Changing a minibinder against a GIY-YIG nuclease family protein

The target is a GIY-YIG nuclease family protein from Alphaproteobacteria.

Target sequence: MGTIVTWPGASGTSYRTELFPIGTQFNAVSGVYILCASTSPDRWTALYVGETQSLYDRLNANPGAHDGIVCASGCGATHIAVMRADGDALRLLVETDLRHSLNPPCNKQSVPAKTIADILG

Starting binder sequence: QRAEDERLIDELADEIVDFFIINEIFDEDEVEAYGPETVFGRIAVFFRDNGAEEGREFARRVLREELERRRAAAR

Modelled complex:
Amino acid sequence: MGTIVTWPGASGTSYRTELFPIGTQFNAVSGVYILCASTSPDRWTALYVGETQSLYDRLNANPGAHDGIVCASGCGATHIAVMRADGDALRLLVETDLRHSLNPPCNKQSVPAKTIADILG
Amino acid sequence: QRAEDERLIDELADEIVDFFIINEIFDEDEVEAYGPETVFGRIAVFFRDNGAEEGREFARRVLREELERRRAAAR
């Protein structure tokens, strides 16, 4: 297994992610991902938090089509931290929790209120 | 509204427990990383100690409690 980076959520939950260089080829599995850059040897700054039903489709097949990924690259992202999560509601909960805690510069819009994750907030 | 909340709670409870199964949450260190007082941490401890079936029921209870707590705090 690779390098593990832990990210705090606004709920107080800490999420364990595996860190990969940009360009790493992912399987077509569902997950939450964080585009990030190092601020020091053990410090990582989140630039964009997203979720997808397929890491491969989002991060390998067509990353240039996604404004958040393009923004994070322009801000100096070098790595992607990933956490596998197969549930649609779970991915939205985790993404929302992380966005609220980390306030990444490239997450420009609030996620629409459609799930229990939005209620939990 | 309330029926939709219950359906989403059921879905999320199952997904959280499935997440723990997929990520093989067994070690004390991994469980503690979620935070002992958080929704995830409480469910992780219970899942580790009691298994998936009972973990799902407990997860539903924890999620209902958290939803009510947040609604009460918003008043």

Every structure here is predicted, and every statement about binding is computed from those modelled interfaces rather than measured.

1. For the F19V/Y34Q/F40R/R71S variant, we'd expect binding to be far weaker than that of the starting design, our first incumbent. The candidate has no reliable placement on the target. In the incumbent, the binder's Phe19 lies against the target's Met83 and Leu90, Tyr34 against Thr13, and Phe40 against Thr13, Leu90 and Leu93, while Arg71 makes no lasting contact. Stripping aromatic surface and bringing a charge up to those leucines is plausibly costly, but we can't apportion the blame.

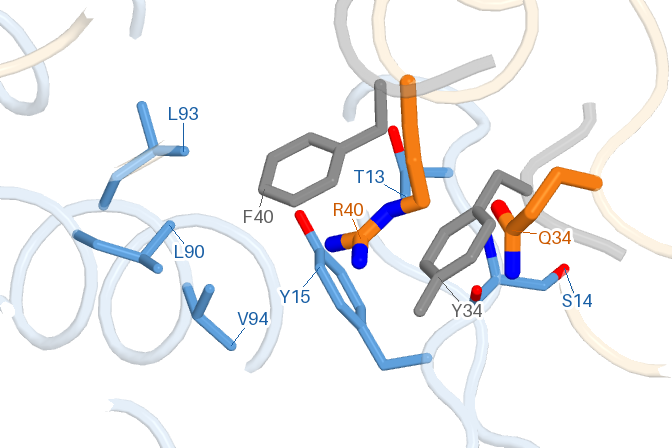
F40R and Y34Q overlaid on the incumbent's pose near the target's Thr13, Leu90 and Leu93, with old side chains gray, new ones orange and target residues blue. These views use one predicted model apiece and draw its polar contacts as dashes; the text counts only contacts that most of the models share.

2. Relative to the incumbent, I22R makes the predicted interaction with the target much weaker. The binder's Ile22, on helix 1, only grazes the target's Asp86, yet with arginine there the complex no longer settles. The target's Arg84 is also close, so charge repulsion or lost hydrophobic packing could be responsible, though that faint original contact explains little.

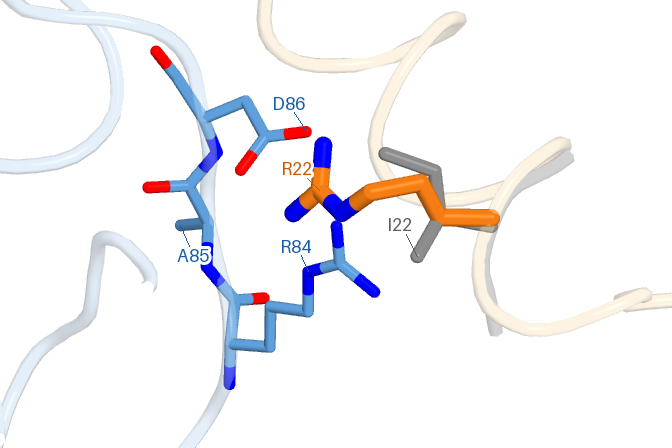
I22R overlaid on the incumbent's pose beside the target's Arg84, Ala85 and Asp86.

3. The computed verdict on F26E is improved binding, and this candidate becomes the incumbent. Neither side chain at this loop position holds a contact with the target. The gains come on the binder's helix 4, where Leu67 now meets the target's Ile116, and Arg70 rests against Ile119 and hydrogen-bonds to its backbone. Any effect is presumably indirect.

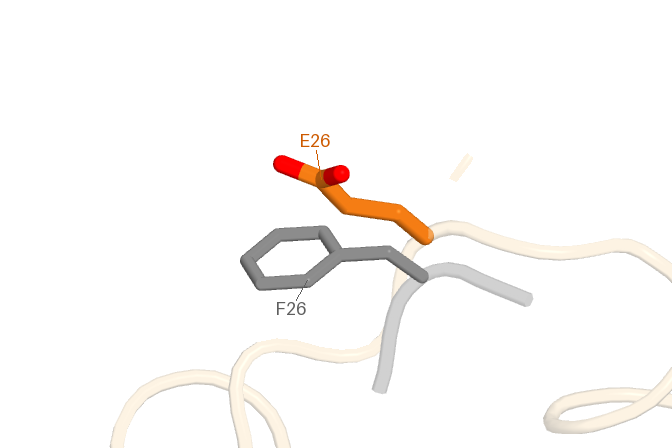
F26E, with no target residue near enough to be drawn.

4. Introduce E11K and what you get is a predicted improvement in binding, so the change is kept. In the incumbent, Glu11 on helix 1 has no persistent partner, whereas Lys11 forms a salt bridge with the target's Asp88 and lies against Ala89. Lysine likely suits this spot because it offers both a complementary charge and an aliphatic stem. The gain comes even though the binder's Glu15 loses its hydrogen bond to the Asp88 backbone and now sits near that residue's negative charge.

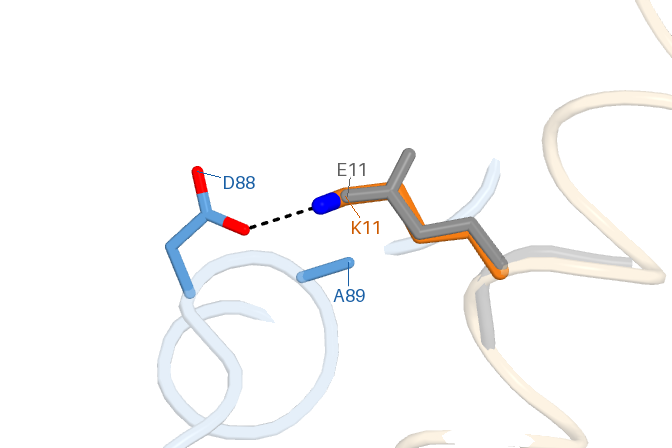
E11K beside the target's Asp88 and Ala89.

5. For the D5L/E15R variant, we'd expect binding to be much weaker than the incumbent's. No dependable pose emerges. The binder's Asp5 has no regular contact, but Glu15 sits against the target's Gly87 and Ala89 and hydrogen-bonds to the backbone of Ala89 and Leu90. Arginine might look attractive so near Asp88. However, this is the start of a target helix, where exposed backbone NH groups favor an acceptor such as a carboxylate. Losing that cap is the likelier cause, although D5L is not excluded.

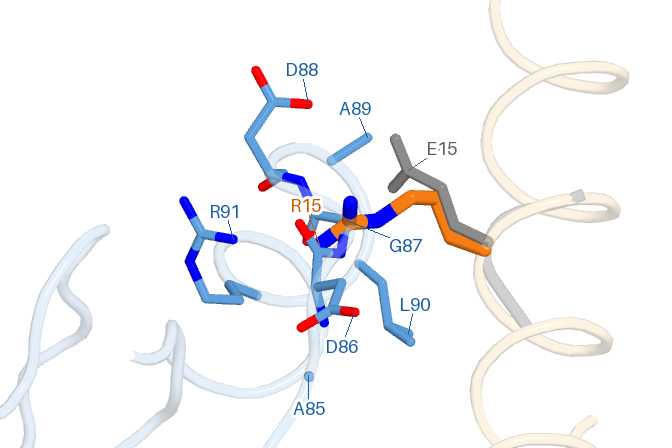
E15R overlaid on the incumbent's pose, by the target's Gly87, Asp88, Ala89 and Leu90.

6. Relative to the incumbent, D10A/F40M makes the modelled interaction stronger, and both changes are carried forward. Position 10 stays clear of the target throughout. On helix 3, Met40 keeps the contacts Phe40 had with the target's Thr13 and Leu90 but gives up Tyr15. Meanwhile the binder's Ala33 gains a main-chain hydrogen bond with Ser14, and Tyr34 a backbone hydrogen bond to Thr13. Flexible methionine may let helix 2 settle against the target's strand, and alanine may steady helix 1, but neither change is tested alone.

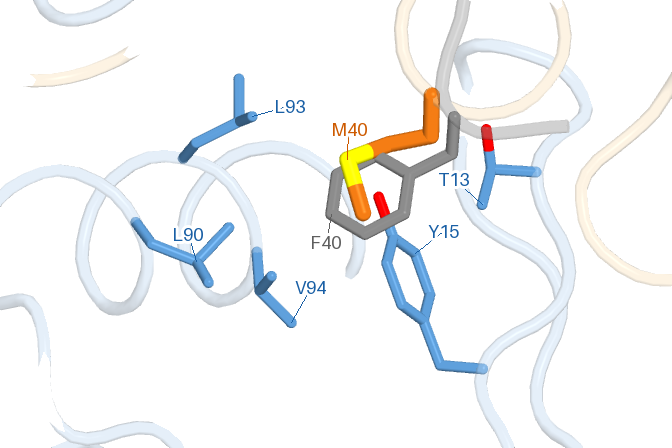
F40M among the target's Thr13, Tyr15, Leu90 and Leu93.

7. The predicted verdict on L63F is sharply reduced binding. Leu63, on helix 4, just brushes the target's Leu120, and the phenylalanine makes no lasting contact. Elsewhere the binder loses the contacts of Ile9 with Ile116 and Leu12 with Leu90, along with the Ala33 bond to Ser14. New contacts with the target's Ile119, Ala89 and Arg84 don't compensate. Such scattered effects suggest that the larger ring disturbs how the binder's helices fit together.

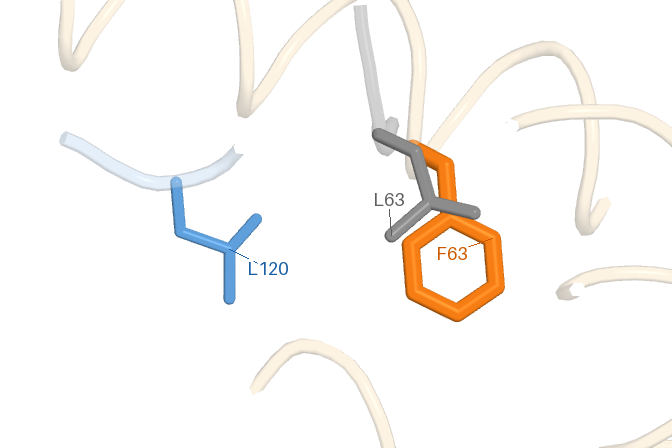
L63F near the target's Leu120.

8. Introduce I25V and what you get is a decline in expected binding. This loop residue has no stable contact in either form. The binder's Ile16 picks up the target's Leu90, and Phe19 and Ile22 pick up Arg84, but Leu67 loses Ala117 and Arg70 loses its hydrogen bonds to the backbone of Leu120 and Gly121. Removing a methyl group may shift the binder slightly, though the contacts don't show how.

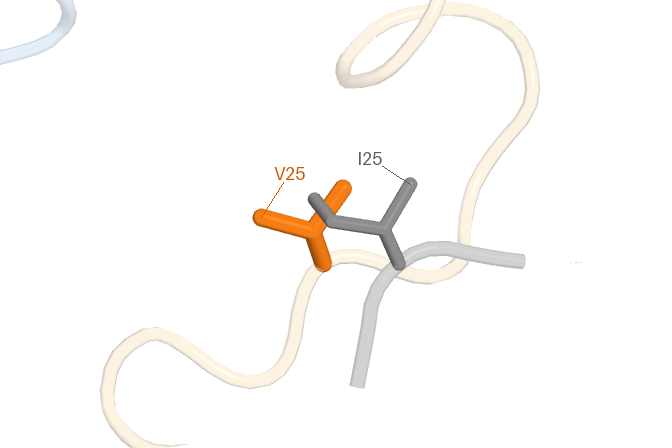
I25V, with no target residue within drawing range.

9. For the D5S/L12R variant, we'd expect binding to be far weaker than the incumbent's. The binder finds no convincing position. Its Asp5 only skims the target's Thr115, whereas Leu12 nestles against Ala89, Leu90 and Leu93. Forcing a long, charged side chain into that hydrophobic patch is the natural suspect, even if the pairing prevents proof.

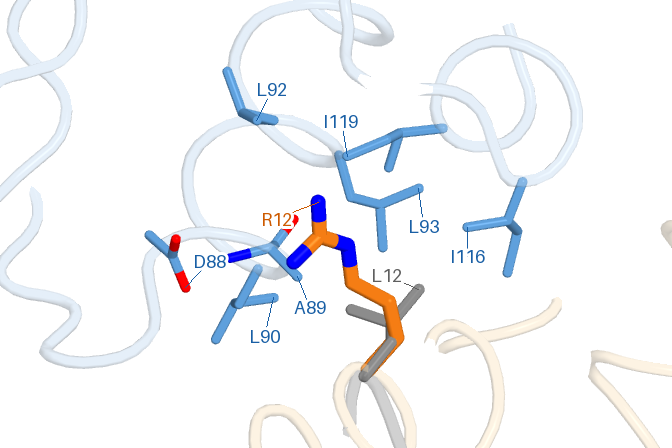
L12R overlaid on the incumbent's pose, facing the target's Ala89, Leu90 and Leu93.

10. Relative to the incumbent, Y34A makes the computed interaction much weaker. Tyr34, on helix 2, lies against the target's Thr13 and makes a backbone hydrogen bond to it, while alanine hardly reaches it. The binder's Thr38 gains a contact with Ser11, but farther off the Lys11 salt bridge to Asp88 disappears, as does the contact between Glu15 and Ala89. I'd infer that the ring helps set the binder's overall seating, beyond any local contact.

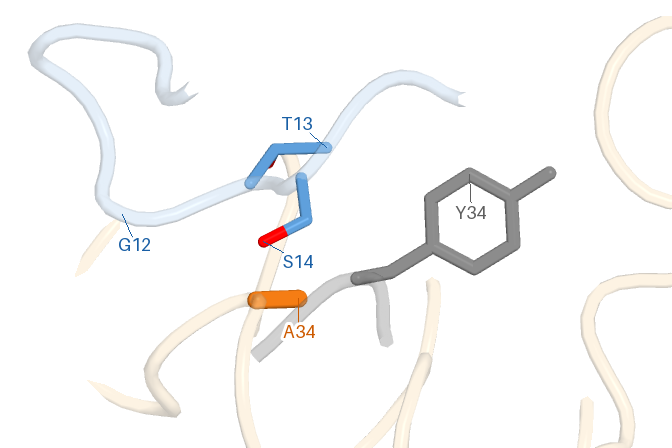
Y34A beside the target's Gly12, Thr13 and Ser14.

11. The modelled verdict on L12V/E15K/I22R/Y34E is greatly reduced binding. The pose becomes undefined. The candidate shortens Leu12 at the target's hydrophobic patch, removes the Glu15 carboxylate that bonds to the Ala89 and Leu90 backbone, and replaces the Tyr34 ring at Thr13. It also includes I22R, which alone was enough to unseat an earlier incumbent, so it says little about the other changes individually.

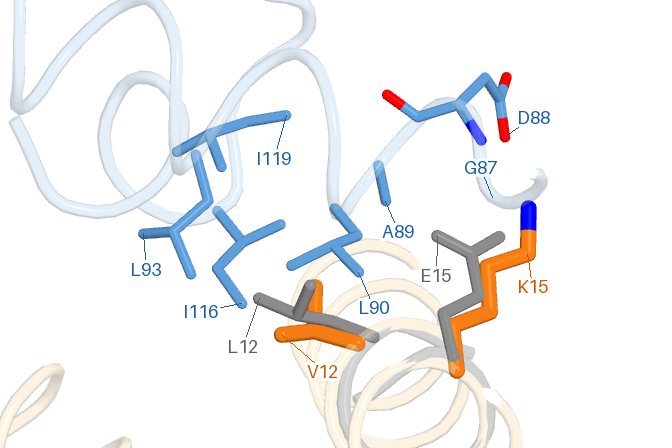
E15K and L12V overlaid on the incumbent's pose near the target's Asp88, Ala89, Leu90 and Leu93.

12. Introduce E15L/R70Y and what you get is a steep decline in predicted binding. There is no trustworthy complex to inspect. A leucine side chain cannot make the hydrogen bonds that Glu15 makes to the target's backbone, and tyrosine lacks the guanidinium with which Arg70 can engage the backbone of Leu120 and Gly121. Either loss could matter. Still, positive and neutral replacements of Glu15 have both accompanied a collapse, which points toward hydrogen bonding as its real job.

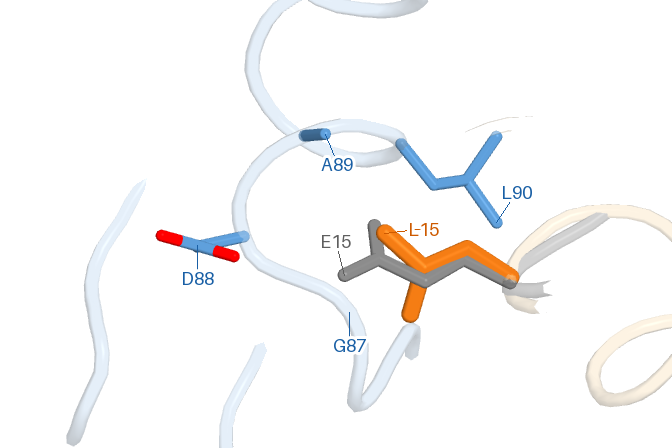
E15L overlaid on the incumbent's pose by the target's Gly87, Asp88, Ala89 and Leu90.

13. For the D29E variant, we'd expect binding to be on par with the incumbent's, which stays in place. Neither acid at this helix 2 position engages the target, and an extra methylene with the same charge apparently matters little.

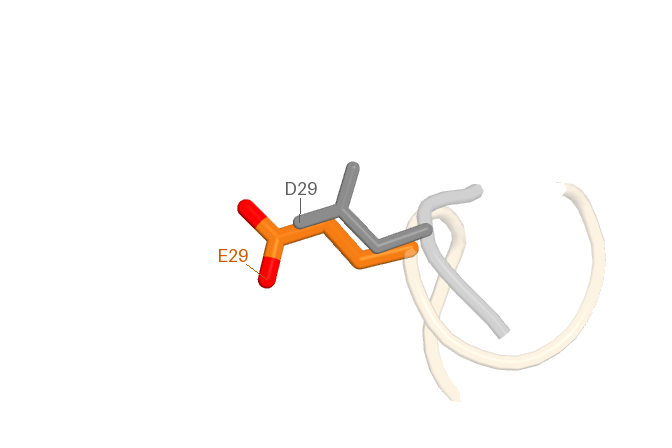
D29E, with no target residue close enough to appear.

14. Relative to the incumbent, E66D/L67I makes the predicted interaction weaker. On helix 4, Glu66 lies against the target's Leu120, while the shorter aspartate merely grazes Ile116. Ile67 keeps Leu120 but exchanges Ala117 for Ile116. The binder's Leu12 gains Ile116 and Ile22 gains Arg84, but Ile9 loses Ile116 and Arg70 its bond to Gly121. Both new residues are poorer helix formers than those they replace, which may loosen this end of the interface.

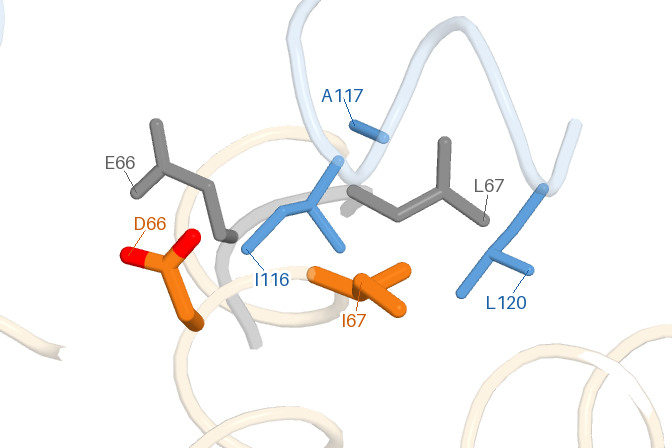
L67I and E66D near the target's Ile116, Ala117 and Leu120.

15. The computed verdict on L12V/V31A/A33G/E54R is improved binding, and the whole set enters the incumbent. Val12 keeps the target's Leu93 but releases Ala89 and Leu90, and the binder's Ile16 now covers Leu90. Ile22 gains contacts with Arg84 and Asp86. Gly33 only brushes Ser14, where alanine had a main-chain hydrogen bond; Tyr34 loses its hold on Thr13, and Thr38 its hydrogen bond there. Positions 31 and 54 remain out of contact. Helix 1 seems to reseat, but no single change can take the credit. Valine is evidently tolerated at position 12 in this setting, despite its presence in candidate 11.

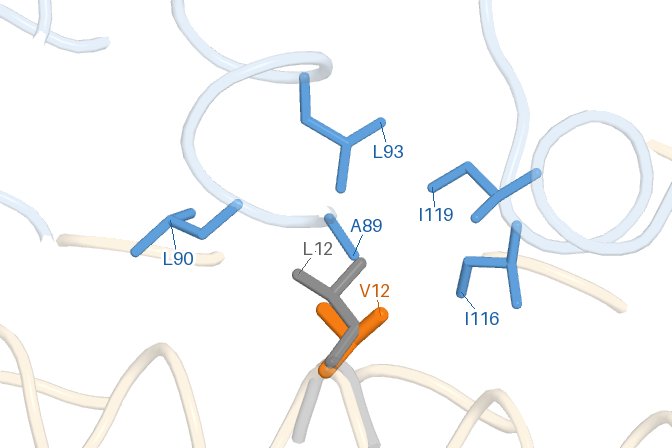
L12V beside the target's Ala89, Leu90 and Leu93.

16. Introduce M40K and what you get is a large decline in expected binding. The binder's Met40 rests against the target's Thr13, with Leu90 and Leu93 nearby, and with lysine the model cannot place the binder reliably. The side chains are similar in length, so the likely problem is charge in a largely nonpolar pocket. That also fits the arginine in candidate 1.

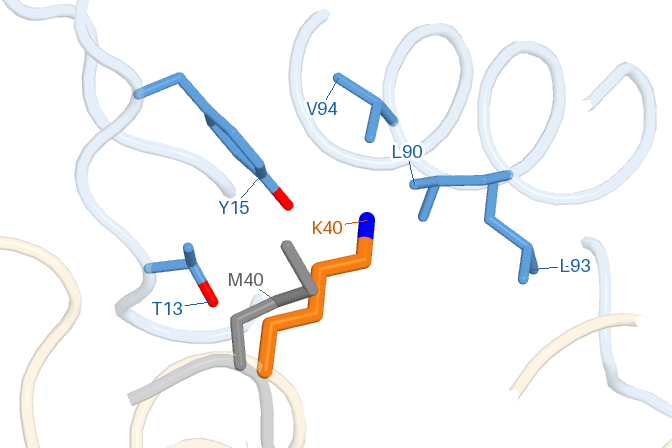
M40K overlaid on the incumbent's pose among the target's Thr13, Tyr15, Leu90 and Leu93.

The best design overall is candidate 15, which carries D10A/E11K/L12V/F26E/V31A/A33G/F40M/E54R. Its interface is modelled with confidence, and it is predicted to bind far better than the starting design.

Final binder sequence: QRAEDERLIAKVADEIVDFFIINEIEDEDEAEGYGPETVMGRIAVFFRDNGAERGREFARRVLREELERRRAAAR

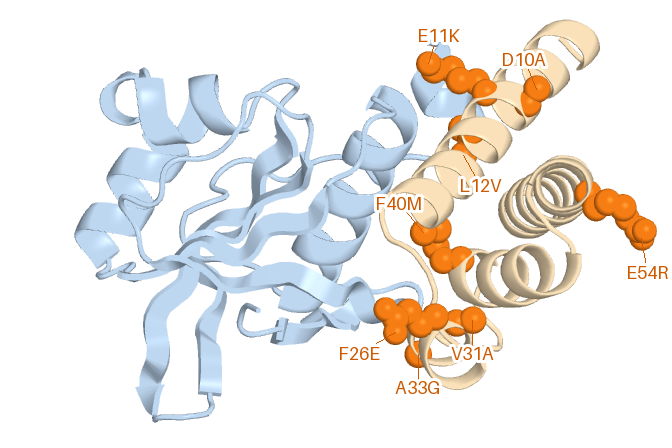
The final complex, with the target pale blue, the binder pale orange and side chains that differ from the start as orange spheres.

The predictions favor a binder whose helix 1 lays nonpolar side chains along the target: valine or leucine at 12 against Leu93, Ile16 against Leu90, Phe19 across Met83 to Ala85 and Leu90, and Ile22 by Arg84 and Asp86. Beside these, they favor a lysine at 11 to pair with the target's Asp88 and a glutamate at 15 to bond to the Ala89 and Leu90 backbone, though the latter was never changed alone. The binder's Asn23 adds a hydrogen bond to the Arg84 backbone.

At the target's strand, the models favor keeping the binder's Tyr34, whose main chain ends up bonded to Ser14, with Thr38 and an uncharged, hydrophobic residue such as Met40 against Thr13. On the other flank, the binder's Leu8 and Leu67 cover the target's Ile116. The predictions argue against positive charge at binder positions 22 and 40, and probably 12 and 15, and against cutting Tyr34 down to alanine. They also disfavor phenylalanine at 63 and valine at 25, so even residues with little or no target contact need care.